Researcher: A binder for this HepT-like domain-containing protein from Clostridia has to cover helices that mix greasy side chains with charged ones, without stranding those charges away from water.

Target: MNSRYLTLSGRIKQEISEIKMCIERAKKAWIRAKESSDPLYLDSVALNLHDFYSGLERVFELIAENVNETKSTGGNWHQELLRQMATEIPKIRPF

Starting minibinder: DDSDEEIAEAIEELLELLRPTGLRKIVDRFIRRFRKARDDNKPIKFSKKTIERLAGLLDIAEKLVKLLEKFVDILLEDADDDDD

A model of the two together, with the target as the first chain:
């Protein structure tokens, strides 16, 4: 299992780490923006939000590009992921 | 064969989950306003409602990352770095 997914998993893990940093920077800048009302902190929030969303798109593209290379994947891991996502989606509603 | 199709379906469902939220539209609106403030080098005031919406967006972003981390853990069968 791990050897067949090593390259894909490593690239996705790297992208997720970058996305996490974007979110943390956006959160810190948002706290500063609320305290000061300084638009320069809001610019930092915007840049990191953009990078976060771009990073999500890259992760999904990486997965889609490598589906055929994961052809011999065993088990029902994707069904379990879908169940977890279905449980979390109501919590993700923005509005 | 069938496993590859199931993985492709899961990925498409993840992509579809992002589309209905309106997250892209909200992010684009904030980016435009923030870039204008940067370019003008002027203070801007945001309503309390706008500030609360941005806080909600950041919370949603964290939840999406946690879901993606679970996806990676399943691919790796790795229990190391996600424990608190």
């Amino acid at each position: 299992m791990n050897s067949r997914y090593l390259t894909l998993s490593g690239r996705i893990k790297q992208e997720i780490s970058e996305i996490k940093m974007c979110i943390e920077r956006a959160k810190k800048a948002w706290i500063r923006a609320k305290e000061s009302s300084d638009p320069l902190y809001l610019d930092s929030v915007a840049l990191n939000l953009h990078d976060f969303y771009s990073g999500l798109e890259r992760v999904f593209e990486l997965i889609a590009e490598n589906v055929n290379e994961t052809k011999s994947t065993g088990g029902n891991w994707h069904q379990e992921l879908l169940r977890q996502m279905a449980t979390e989606i109501p919590k993700i509603r923005p509005f | 064969d069938d496993s590859d199709e199931e993985i492709a379906e899961a990925i498409e469902e993840l992509l579809e989950l992002l589309r209905p939220t309106g997250l892209r539209k909200i992010v684009d609106r904030f980016i435009r306003r923030f870039r204008k403030a940067r370019d003008d080098n002027k203070p801007i005031k945001f309503s309390k409602k706008t500030i609360e919406r941005l806080a909600g967006l950041l919370d949603i972003a964290e939840k999406l990352v946690k879901l993606l981390e679970k996806f990676v853990d399943i691919l790796l069968e790795d229990a190391d770095d996600d424990d608190d």

Modeller: Every structure and binding effect here is computed by a predictive model, not measured.

Researcher: Binder loop residue Ile44 rests on target Pro39, and binder Ala55 in helix 3 grazes target Trp30. Does I44M+A55M favour binding or disfavour it?

Modeller: Neither, the prediction suggests. In a shifted pose, Met55 meets target Lys27 and Trp30 while Met44 has no lasting partner, perhaps an even trade.

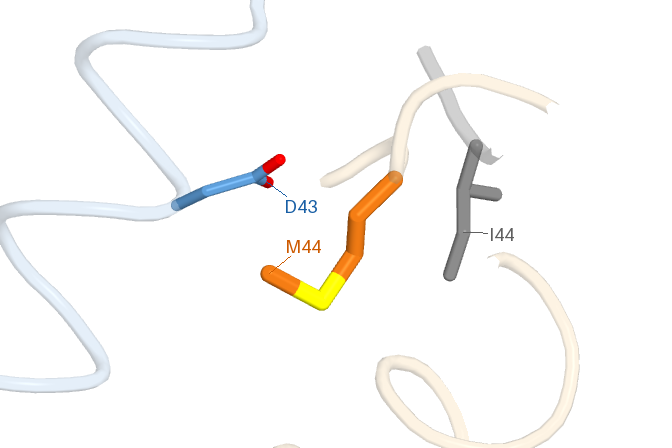
I44M near target Asp43, with the old side chain gray, the new orange and target residues blue. Here and below, any dashes link polar atoms that lie close in one sampled model; the description keeps to bonds found in a majority of the models.

Researcher: Binder Arg38 in helix 2 salt-bridges target Asp43. With R38N, would binding suffer?

Modeller: No, it is predicted to hold steady. The pose moves and Asn38 only brushes target Pro39, so the bridge seems dispensable.

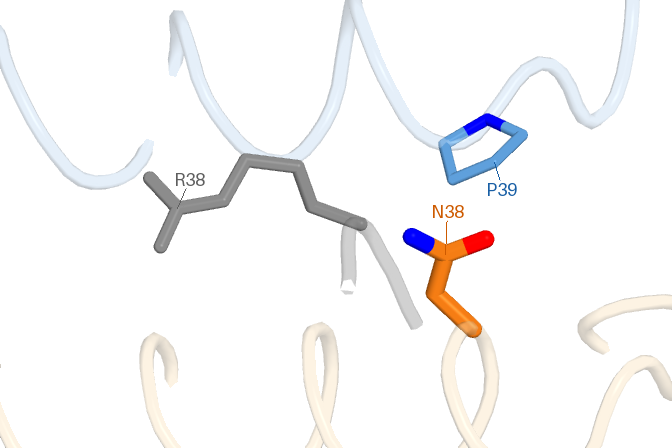
R38N beside target Pro39.

Researcher: In binder helix 3, Ile74 touches target Trp77 and Leu81, while binder Glu77 has no stable contact. Does I74W+E77D make a stronger partner?

Modeller: No, an equivalent one, as modelled. Trp74 keeps only target Trp77, and binder Asp77 stays unengaged. The extra bulk apparently buys little.

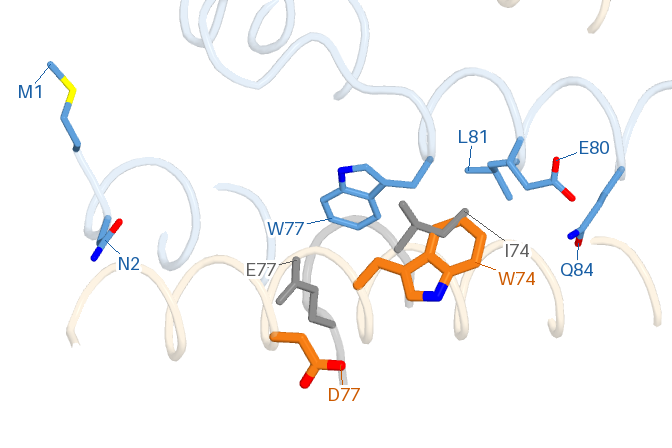
I74W+E77D with target Trp77, Glu80 and Leu81.

Researcher: Binder Leu68 in helix 3 nestles against target Ile16, Leu56 and Phe60. Does L68Q help binding or hinder it?

Modeller: It hinders predicted binding, and no reliable pose emerges. Burying a polar amide among those hydrophobic residues is probably costly.

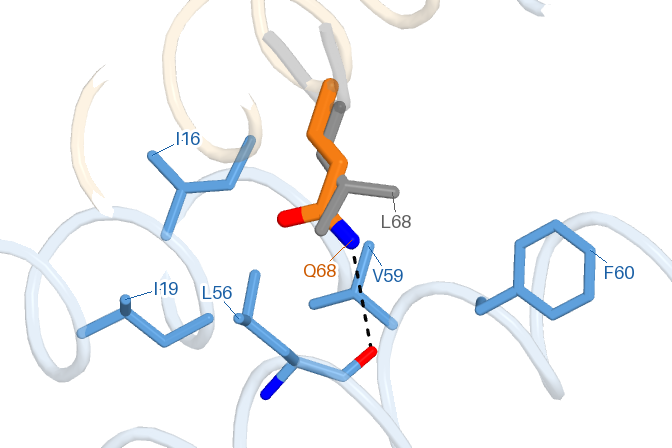
L68Q among target Ile16, Leu56 and Phe60.

Researcher: Binder Asp78, late in helix 3, has no regular partner. Would D78L cost binding?

Modeller: No, predicted binding improves, making this the running best. Leu78 lies against target Tyr5, plausibly extending the hydrophobic interface. Neighbouring binder Ala79 gains contact with target Leu6 and a backbone hydrogen bond to target Asn2.

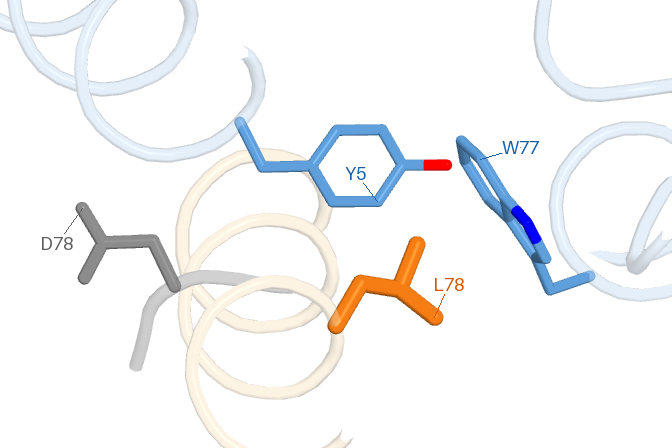
D78L with target Tyr5 and Trp77.

Researcher: Binder Phe71 in helix 3 contacts target Ile12, Ile63, Trp77 and Leu81. Is F71L a stronger partner than the running best?

Modeller: No, it is predicted to be comparable, and is not kept. Leucine retains all but target Ile12, suggesting the ring is optional.

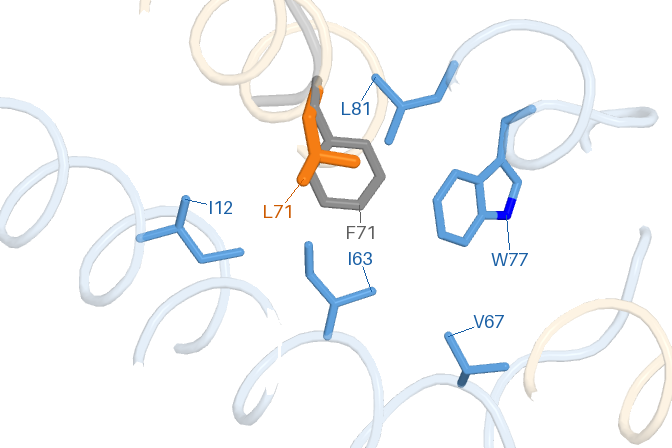
F71L among target Ile12, Ile63, Trp77 and Leu81.

Researcher: Binder Ala61, midway along helix 3, sits against target Ile23 and Phe52. Does A61P favour binding?

Modeller: The prediction disfavours it and yields no trustworthy pose. Proline lacks the backbone NH for helical hydrogen bonding and likely distorts the helix.

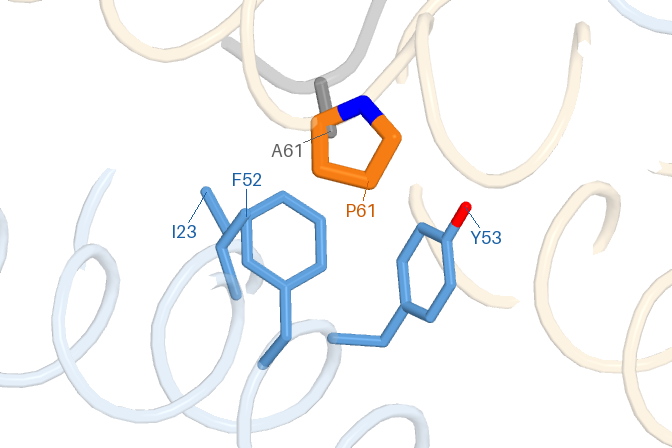
A61P near target Ile23, Phe52 and Tyr53.

Researcher: Binder Leu67 in helix 3 touches target Met85. If L67K were made, would binding suffer?

Modeller: No, predicted binding improves greatly, and L67K joins D78L in the running best. Lys67 has no steady partner, but the binder repositions: its Asp4 and Ala8 reach target Trp77, which its Phe71 and Ile74 release, and its Ile7 meets target Tyr5. Lysine's preference for water may favour this arrangement.

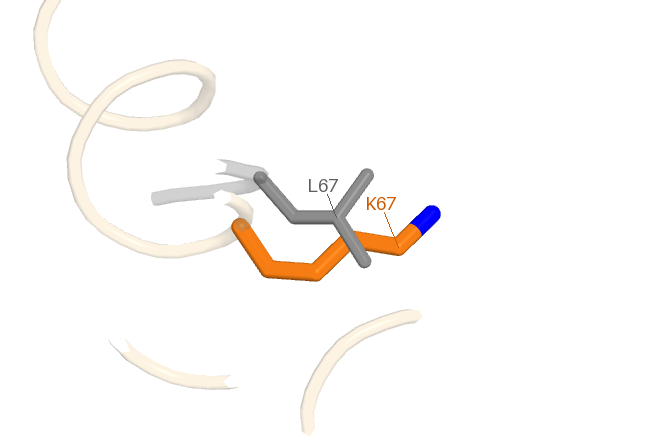
L67K, with no target residue near enough to draw.

Researcher: Binder Asp4 in helix 1 now touches target Trp77, and binder Leu68 meets target Ile16 and Val59. Does D4E+L68V give a stronger partner?

Modeller: No, a far weaker one is predicted. Glu4 disengages, Val68 keeps both neighbours, and the shifted pose loses helix 1 contacts with target Trp77, Leu81 and Gln84. This variant cannot separate the substitutions' effects.

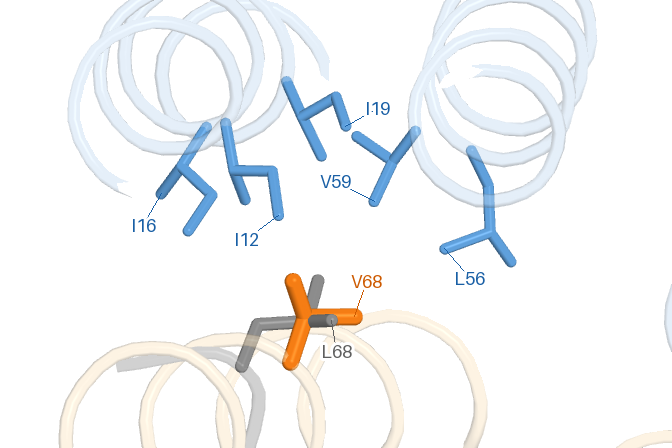
L68V among target Ile16, Leu56 and Val59.

Researcher: Binder Leu15 in helix 1 lies against target Phe60, Gln84, Met85 and Glu88. Is L15Y favourable or unfavourable?

Modeller: Unfavourable, by prediction. Tyr15 finds no stable contact, and binder Leu18 and Arg19 lose target Glu88. The larger ring may not fit.

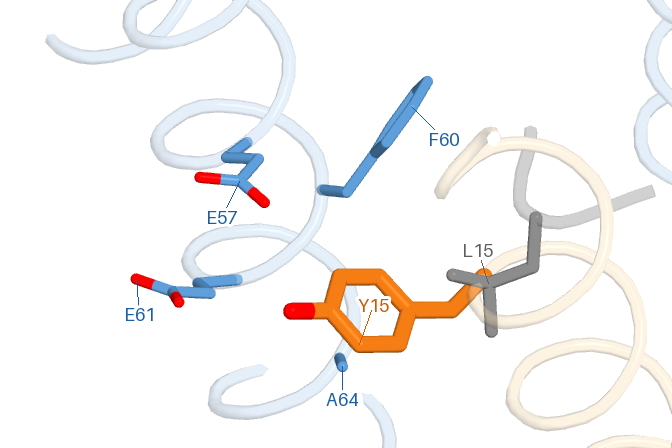
L15Y near target Glu57, Phe60 and Ala64.

Researcher: Binder loop residue Phe46 touches target Trp30 and Leu42, and binder Leu76 in helix 3 touches target Ser9. Would binding suffer with F46D+L76F?

Modeller: Yes, it is expected to. Asp46 loses both contacts, while Phe76 moves to target Leu6. Trading the loop's ring for a charge could be responsible, but neither substitution is isolated.

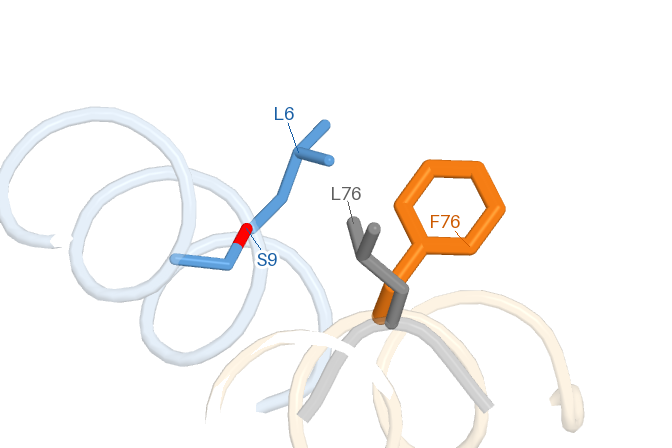
L76F with target Leu6 and Ser9.

Researcher: With binder Asp4 on target Trp77 and binder Leu76 on target Ser9, does D4E+L76V offer a stronger partner?

Modeller: No, a weaker one, as computed. Glu4 hydrogen-bonds to target Thr73 instead, and Val76 scarcely reaches target Ser9. Valine's shorter reach and lower helix propensity may contribute.

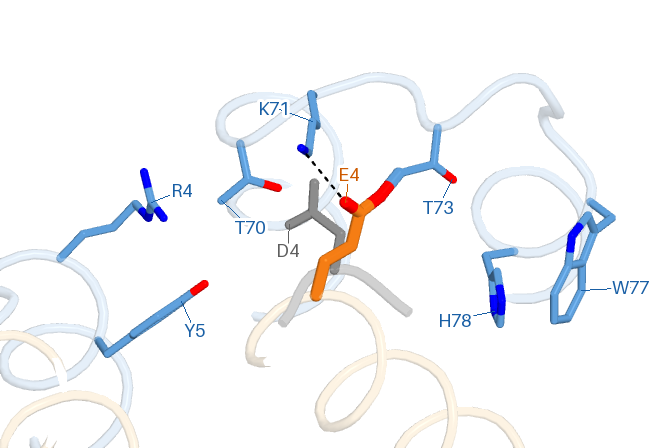
D4E near target Thr73 and Trp77.

Researcher: Binder Leu18 in helix 1 contacts target Phe60 and Glu88, and binder Leu23 in helix 2 contacts target Tyr53. Does L18V+L23F favour binding?

Modeller: It favours predicted binding, and both enter the running best. Val18 keeps only target Glu88, Phe23 spans target Leu49, Phe52 and Tyr53, and binder Arg24 gains a salt bridge to target Glu57. Broader aromatic packing could explain it, though credit belongs to the pair.

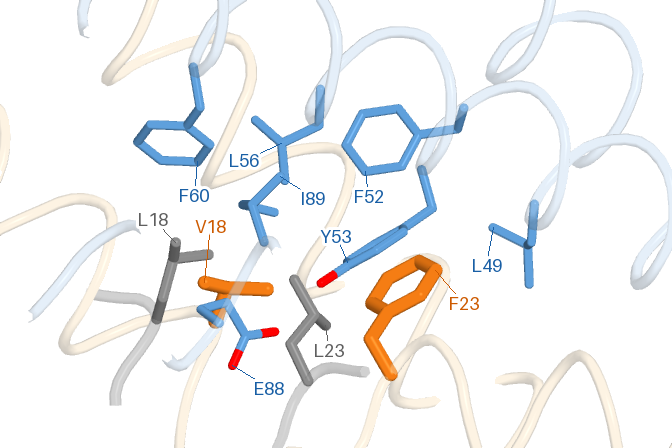
L18V+L23F with target Leu49, Phe52, Tyr53 and Glu88.

Researcher: Binder Phe34 in helix 2 covers target Pro39, Leu40 and Asp43. Would F34Y harm binding?

Modeller: No, modelled binding holds steady, and phenylalanine stays. Tyrosine keeps the same neighbours, so its hydroxyl seemingly adds little.

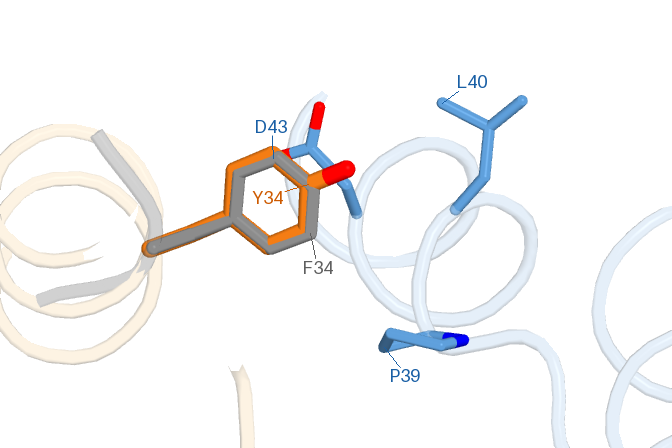
F34Y beside target Pro39, Leu40 and Asp43.

Researcher: Binder Leu15 now meets target Phe60, Gln84 and Met85. Does L15P make a stronger partner?

Modeller: No, a much weaker one is predicted. Pro15 touches only target Leu81 and probably disrupts helix 1. Tyrosine also lost leucine's contacts, suggesting a close fit matters here.

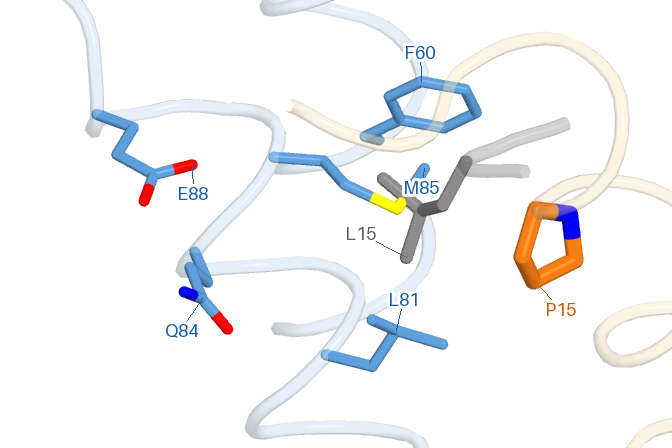
L15P with target Phe60, Leu81, Gln84 and Met85.

Researcher: Binder Asp4 rests against target Trp77 and hydrogen-bonds to it. Does D4E alone favour binding or disfavour it?

Modeller: Neither, it seems from the prediction, so aspartate stays. Glutamate preserves both interactions. That points to L68V and L76V in the earlier losses, although the background has since changed.

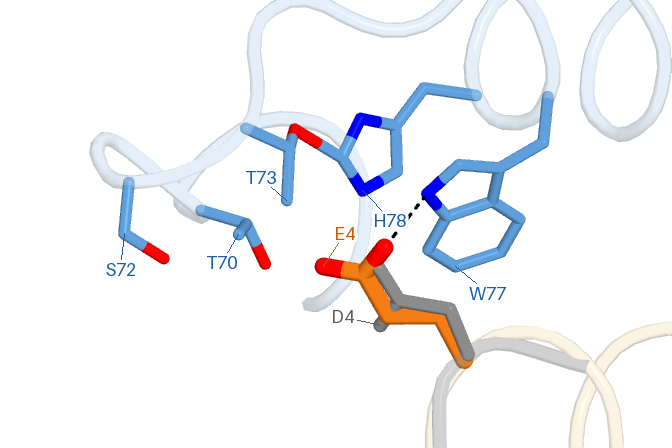
D4E near target Thr73, Trp77 and His78.

Researcher: Which design is best overall?

Modeller: The one carrying L18V+L23F+L67K+D78L, with a confidently modelled interface and far better predicted binding than the start.

Its sequence: DDSDEEIAEAIEELLELVRPTGFRKIVDRFIRRFRKARDDNKPIKFSKKTIERLAGLLDIAEKLVKKLEKFVDILLELADDDDD

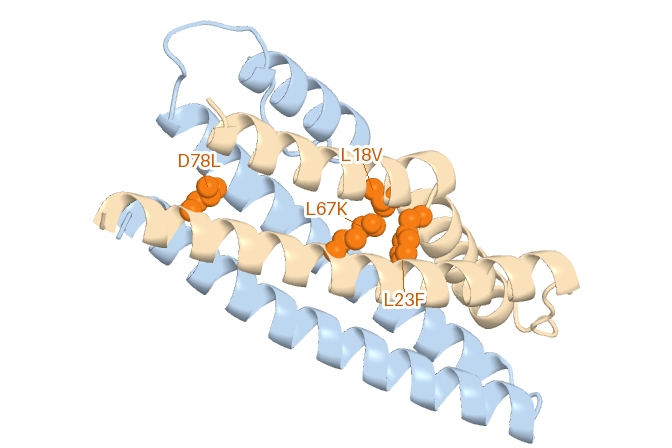
The final complex, with target pale blue, binder pale orange and substituted side chains as orange spheres.

Researcher: What does this target want from a binder?

Modeller: The predictions favour hydrophobic contacts from all three binder helices: leucine at 15 against target Phe60 and Met85, at 68 against target Ile16 and Leu56, and at 78 against target Tyr5. They also favour binder Phe23, paired with Val18, by target Phe52 and Tyr53. At binder position 67 they prefer lysine to leucine, apparently through the pose it allows.

They disfavour proline at helical binder positions 15 and 61, tyrosine at 15 and polar glutamine at 68. Less certainly, they disfavour shortening leucine to valine at 68 or 76, and replacing the loop's Phe46 with aspartate.